# Binder design against a DUF1540 domain-containing protein

Target: MEISSIASCDMTACSYNMKNQCHTFAITVGAHAECDTLYYRAKRQGGIEETEGKIGACIASECKFNERLECQAGRIDVGSHEAHADCKTFEPRA

Starting binder: GLFSKNAEIRQLSFIKPNYVRLVVKIKDGEKTAVFNLEFKREGDKWIVRPHSKESRELLDIKELEKEVKGLSPKEAAKKALEIILKKVQ

Predicted complex (target, then binder):
Amino acid sequence: MEISSIASCDMTACSYNMKNQCHTFAITVGAHAECDTLYYRAKRQGGIEETEGKIGACIASECKFNERLECQAGRIDVGSHEAHADCKTFEPRA
Amino acid sequence: GLFSKNAEIRQLSFIKPNYVRLVVKIKDGEKTAVFNLEFKREGDKWIVRPHSKESRELLDIKELEKEVKGLSPKEAAKKALEIILKKVQ
């Protein structure tokens, strides 16, 4: 079972964002489907250029893809919403 | 402790000479905690950034930096895991 990855992120102000790709290695998705790893303080560009961002953990228990803090969606898209970056792939359980 | 000795603990790590990432997921019934730590080497020390709510709220990041100063990447990750588990168990 592969760790789900971040297909794209449009929060270009984040220090880990490079060309709409996440390079922080692993994010945490919070209870309201927000990226809890978002980082604005860009004294230096963050991340490792060759790393593909992964979903290290997700605590949004109401998402159908959440299994024991793991995302099962395979790939997610992250989009900006006001001051937050949110998982756009979230789907509530039936 | 917040978690019993029987808590499920899973981790994800990425270890390079000047960069360490450690994600620790802890589940004990309905109770959960997620620690997500980034270590960047600067000279002889590690600068640590927390990337989860529990990492920001439950860990003294400056003290963690002192505890891992001078350690190899692997030893820094191991020390950080020990500190996390001592804090919550």

All structures and outcomes described here are model predictions, not experimental results.

## The first strand and the rim

S13P+K40R leaves the binder, as modelled, no more or less sticky than the starting design, which remains our reference. Serine and proline both just graze target F25, and neither basic residue at position 40 finds a lasting partner.

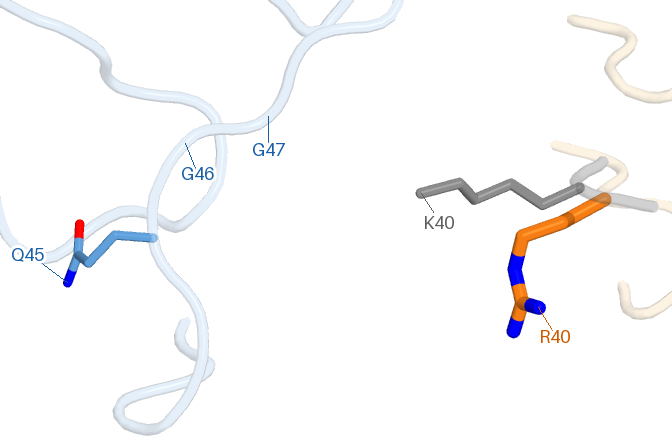
K40R near target Q45, G46 and G47, with the old side chain gray, the new one orange and target residues blue. Here and below, any dashes link polar atoms that lie close in one sampled model; the description keeps to bonds found in a majority of the models.

E8T+K87R appears binding-neutral in the prediction, so the reference stands. Threonine gives up the first strand's salt bridge to target R68, suggesting that this pairing is dispensable. Position 87, on the last helix, makes no steady contact either way.

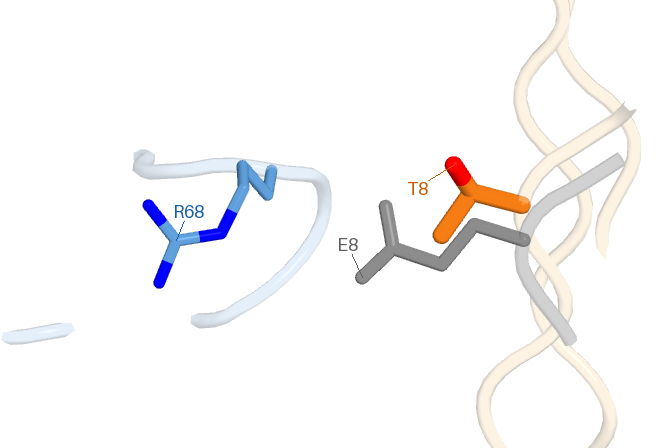
E8T beside target R68.

## Across the sheet and the first helix

The R49L+K53M mutant should bind far less avidly than the reference. It has no reliable docked position, so only the old contacts can guide us. R49, on the fourth strand, lies against target Y39 and hydrogen-bonds to it, a bond leucine's side chain cannot make. K53, on the first helix, bonds to target D36 through its backbone. Methionine could do likewise, but loses the positive charge near that acid.

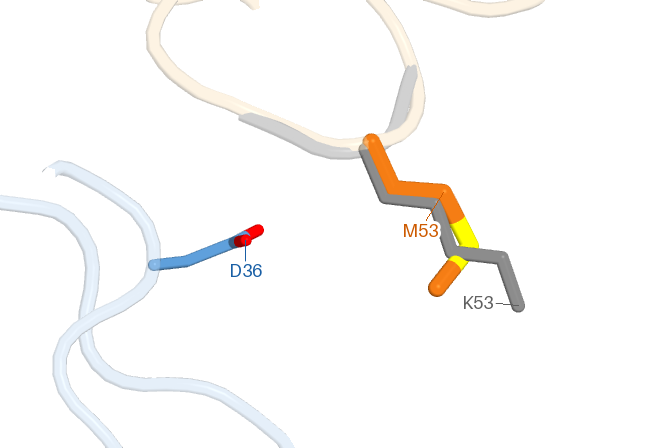
K53M near target D36, with the mutant laid onto the reference pose.

The model suggests that R10K+I26W leaves affinity far lower, again without settling on a complex. In the reference, R10 pairs with target E70 while sitting near the like-charged R68, and I26 only brushes target L69. Lysine keeps the charge, so I suspect the bulky tryptophan on the second strand, though neither change is tested alone.

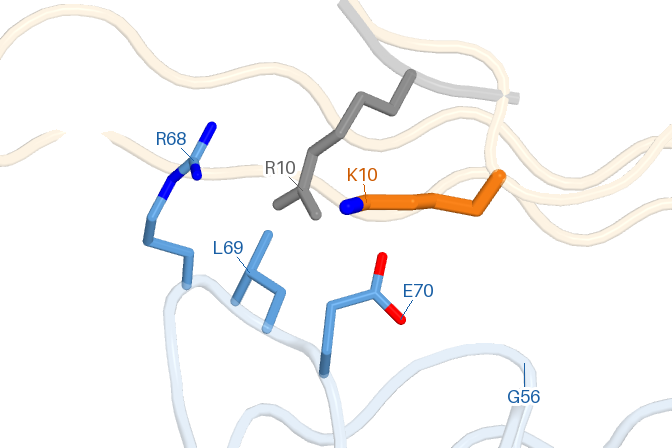
R10K with target G56, R68, L69 and E70, overlaid on the reference pose.

When V34I+R49D is introduced, predicted binding declines sharply and the docking becomes uncertain. V34, on the third strand, nestles against target T28, A57 and I59, where isoleucine may be too large. Aspartate at position 49 reverses the charge and is probably too short to cover target Y39.

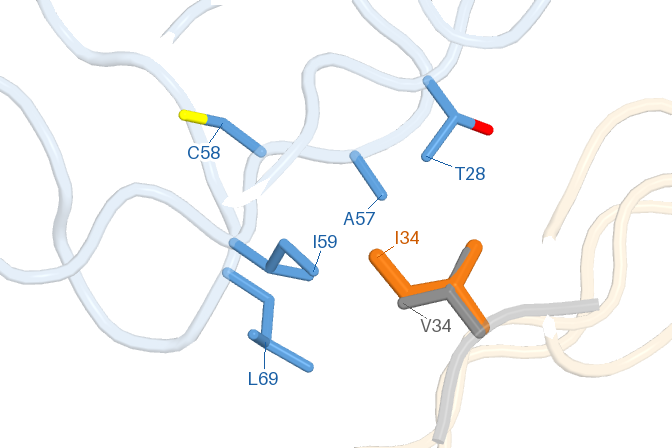
V34I among target T28, A57, C58, I59 and L69, overlaid on the reference pose.

## Around target F25, Y16 and T37

F14L+H51N renders the binder stickier in the model, and this mutant becomes the reference. On the first strand, leucine keeps phenylalanine's contact with target F25 but lets go of target T51. In the loop before the first helix, asparagine preserves histidine's hydrogen bond to target Y16 and adds one to the backbone of target T37, though the main-chain bond to target T28 drops out. Binder Y19 and E38 also reach target G47. The compact amide may suit this polar spot, but either change could be responsible.

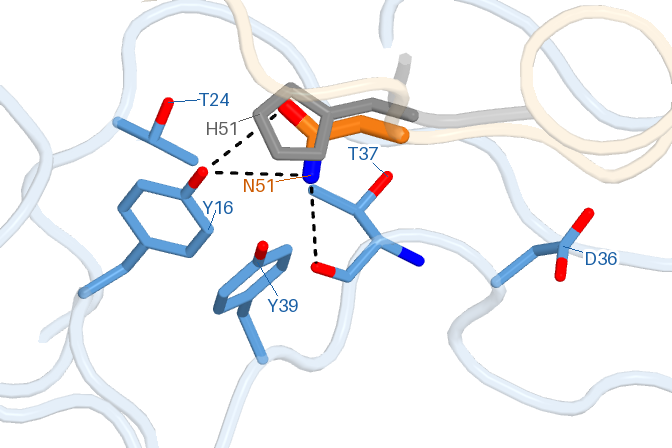
H51N among target Y16, T24, D36, T37 and Y39.

N51K+K53Y appears to disfavor binding strongly, and the model cannot place the mutant with any certainty. Lysine is long and, unlike asparagine, cannot accept a side-chain hydrogen bond, so it may disrupt the network around target Y16 and T37. Tyrosine replaces a positive charge with a bulky ring beside target D36.

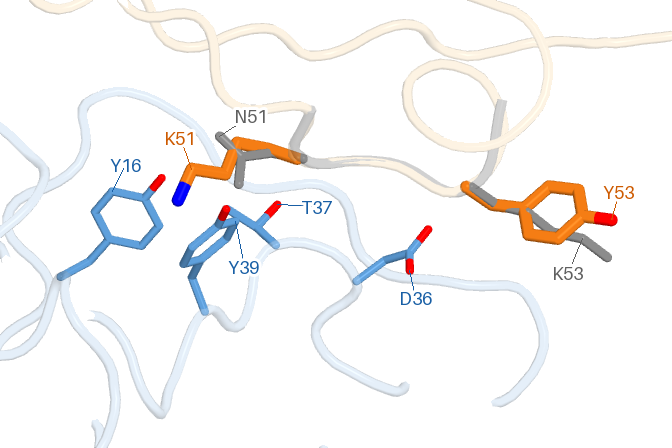
N51K+K53Y with target Y16, D36, T37 and Y39, overlaid on the reference pose.

The N36Y+E38N mutant is expected to bind much less avidly, and no dependable complex emerges. Both changes hit the third strand, where N36 hydrogen-bonds to target T28 and the A26 backbone, and E38 to target Y16 and the G47 backbone. Tyrosine is probably too big for the first job, and asparagine may be too short for the second.

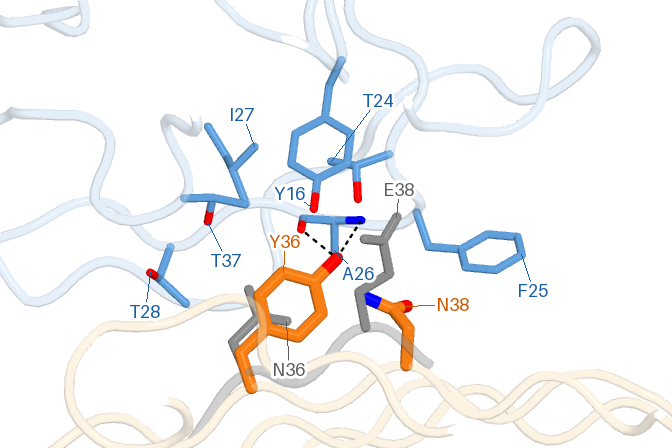
N36Y+E38N with target Y16, T24, F25, A26, I27, T28 and T37.

The model puts the affinity of V34P+K53A far below the reference, with its docking unresolved. Proline lacks the backbone NH used in strand pairing and could distort the surface that meets target T28, A57 and I59. Alanine again removes the charge near target D36. Every replacement of K53 has fared badly, but always alongside another change.

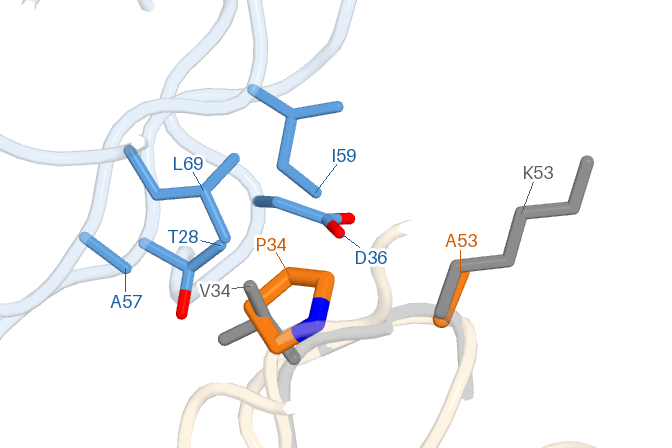
V34P+K53A with target T28, D36, A57, I59 and L69, overlaid on the reference pose.

## The first hairpin and the neighboring loop

With K16L+P17G, predicted binding improves, and both changes are carried forward. The contacts do not really explain it: leucine touches target I48 less than lysine did, and position 17 has no steady partner before or after. Glycine may relax the turn between the first two strands. Nearby, binder R21 regains a hydrogen bond to the target A26 backbone.

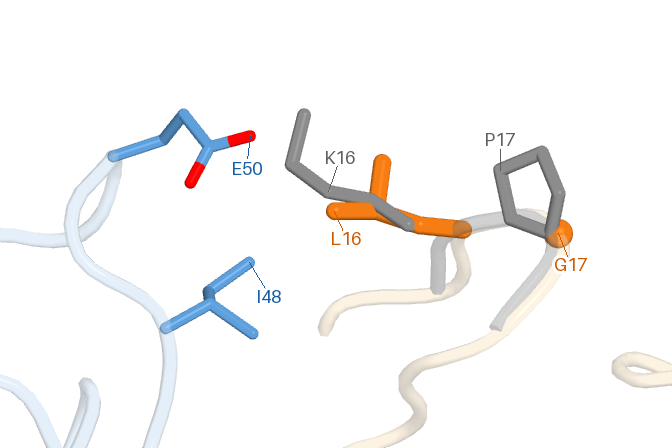
K16L+P17G near target I48 and E50.

L12F+N51Q makes the modelled binder less sticky, so we keep the reference. Phenylalanine retains target I3 but trades F25 for A26 and G56. Glutamine still bonds to target Y16 but loses the bond to T24 that asparagine makes in the current reference. Binder N36 and E38 also lose their bonds to the target backbone, so the larger side chains may be nudging the sheet out of place.

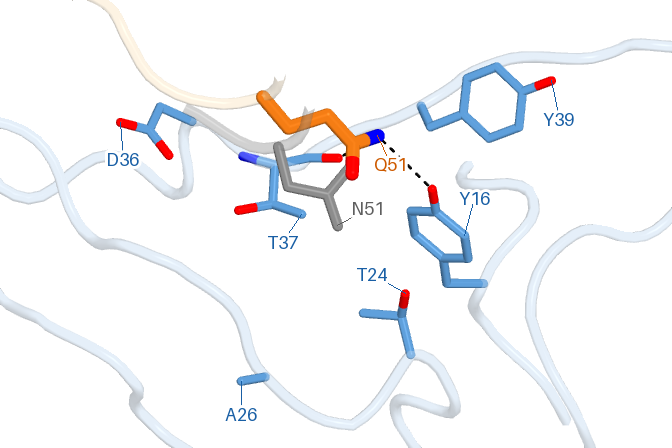
N51Q among target Y16, T24, A26, D36, T37 and Y39.

## The second strand and its neighbors

V23I+R56K looks strongly unfavorable for binding in the prediction, conservative though both changes are. Valine only skims target A26 and G56, whereas isoleucine presses on A26, and binder Y19 and R21 lose their bonds to the target T24 backbone. On the first helix, lysine keeps arginine's bond to the backbone of target D36 but loses the salt bridge. Crowding, the lost ion pair or both could account for the drop.

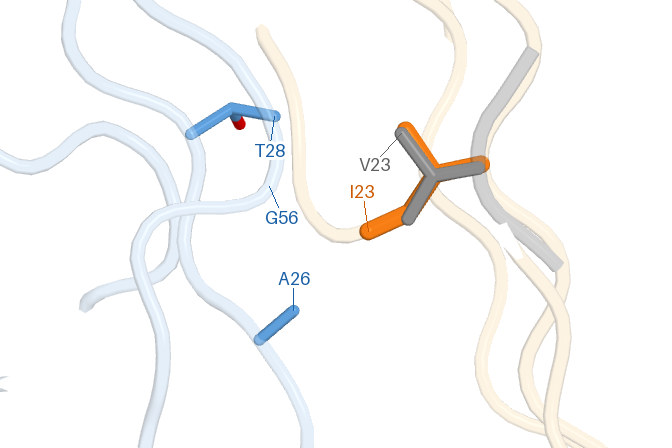
V23I beside target A26, T28 and G56.

The K25I+T32W mutant should bind far more weakly than the reference. K25 lays its aliphatic stem on target A57 and L69, while its amine bonds to the G56 backbone and pairs with E70. Isoleucine keeps only the nonpolar part of that job. Tryptophan, on the third strand, adds target I59 to threonine's L69 contact, but binder V34 loses I59 in turn. The extra hydrophobic surface seems a poor exchange for lysine's polar bonds.

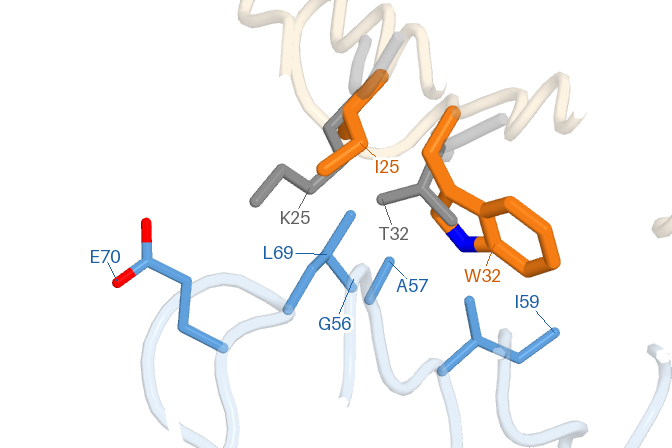
K25I+T32W with target G56, A57, I59, L69 and E70.

The model suggests that R21S+A76V raises affinity, making this the new reference. Serine stays against target F25 but gives up arginine's hydrogen bonds to T24 and A26. Binder Y19 now settles onto target F25 and shifts its bond from the T24 backbone to that of F25, perhaps using the room freed by arginine. Position 76, on the last helix, has no steady target contact, though an indirect effect remains possible.

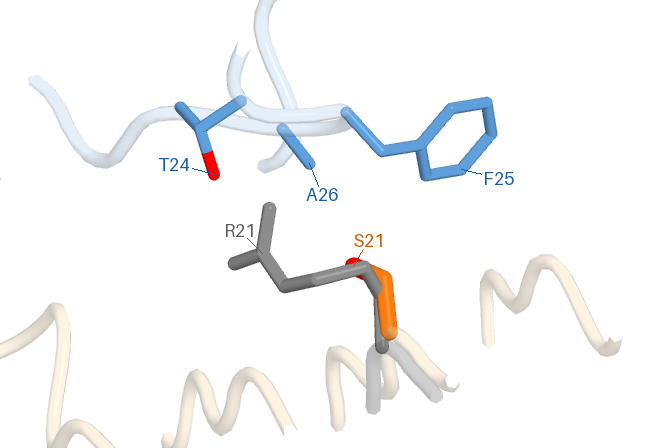
R21S with target T24, F25 and A26.

When S21M+S52D is introduced, computed binding falls steeply, and the reference is retained. Methionine still touches target F25, but binder Y19 loses both its packing and its hydrogen bond there, consistent with a long side chain at position 21 competing for that space. In the loop, aspartate still rests on target T28 but brings a negative charge that may be unwelcome there.

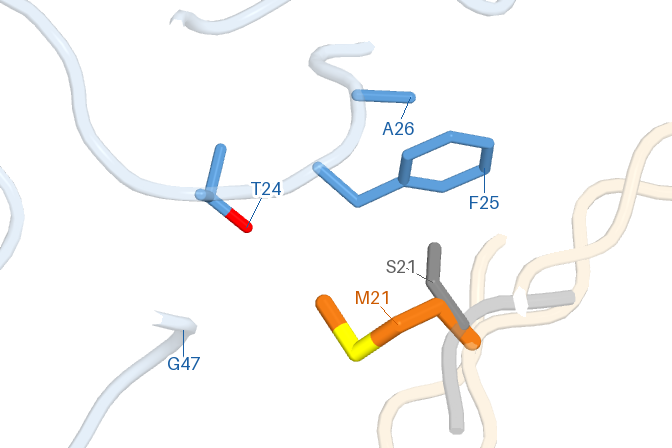
S21M with target T24, F25, A26 and G47.

T32V+A77R leaves the binder about as sticky as before in the model, so the reference stays. Valine has nearly threonine's shape and likewise rests on target L69, suggesting that the hydroxyl is unnecessary. Position 77, on the last helix, stays out of steady contact.

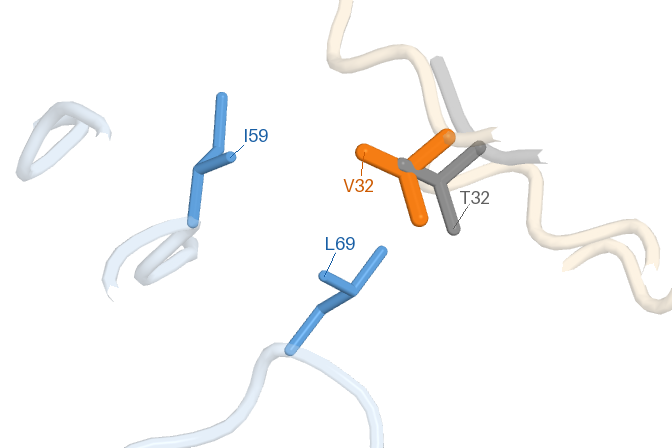
T32V beside target I59 and L69.

## The whole interface

The best design carries F14L, K16L, P17G, R21S, H51N and A76V. It is predicted to bind far better than the start, with a confidently modelled interface.

Final binder: GLFSKNAEIRQLSLILGNYVSLVVKIKDGEKTAVFNLEFKREGDKWIVRPNSKESRELLDIKELEKEVKGLSPKEVAKKALEIILKKVQ

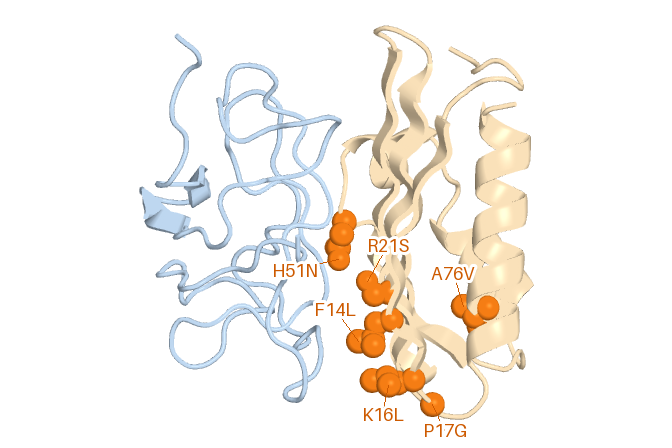
The final complex, with the target pale blue, the binder pale orange and side chains that differ from the start shown as orange spheres.

Changes always came in pairs, so individual preferences are inferences. Around target F25, the predictions favor leucines at binder positions 12 and 14, an aromatic at 19 and a small residue at 21, with glycine in the nearby turn. Against target G56, A57 and L69, they favor valines at 23 and 34, threonine or valine at 32, and lysine at 25, which joins binder R10 in pairing with target E70.

On the polar side, they favor binder N36, E38 and N51 hydrogen-bonding around target Y16, T28 and T37, with serine at 52. They also favor keeping R49 against target Y16 and Y39, and K53 and R56 beside target D36. What they disfavor is added bulk on the sheet's contact face, proline at 34, a longer side chain at 51, and the loss of the basic residues at 25, 49 and 53.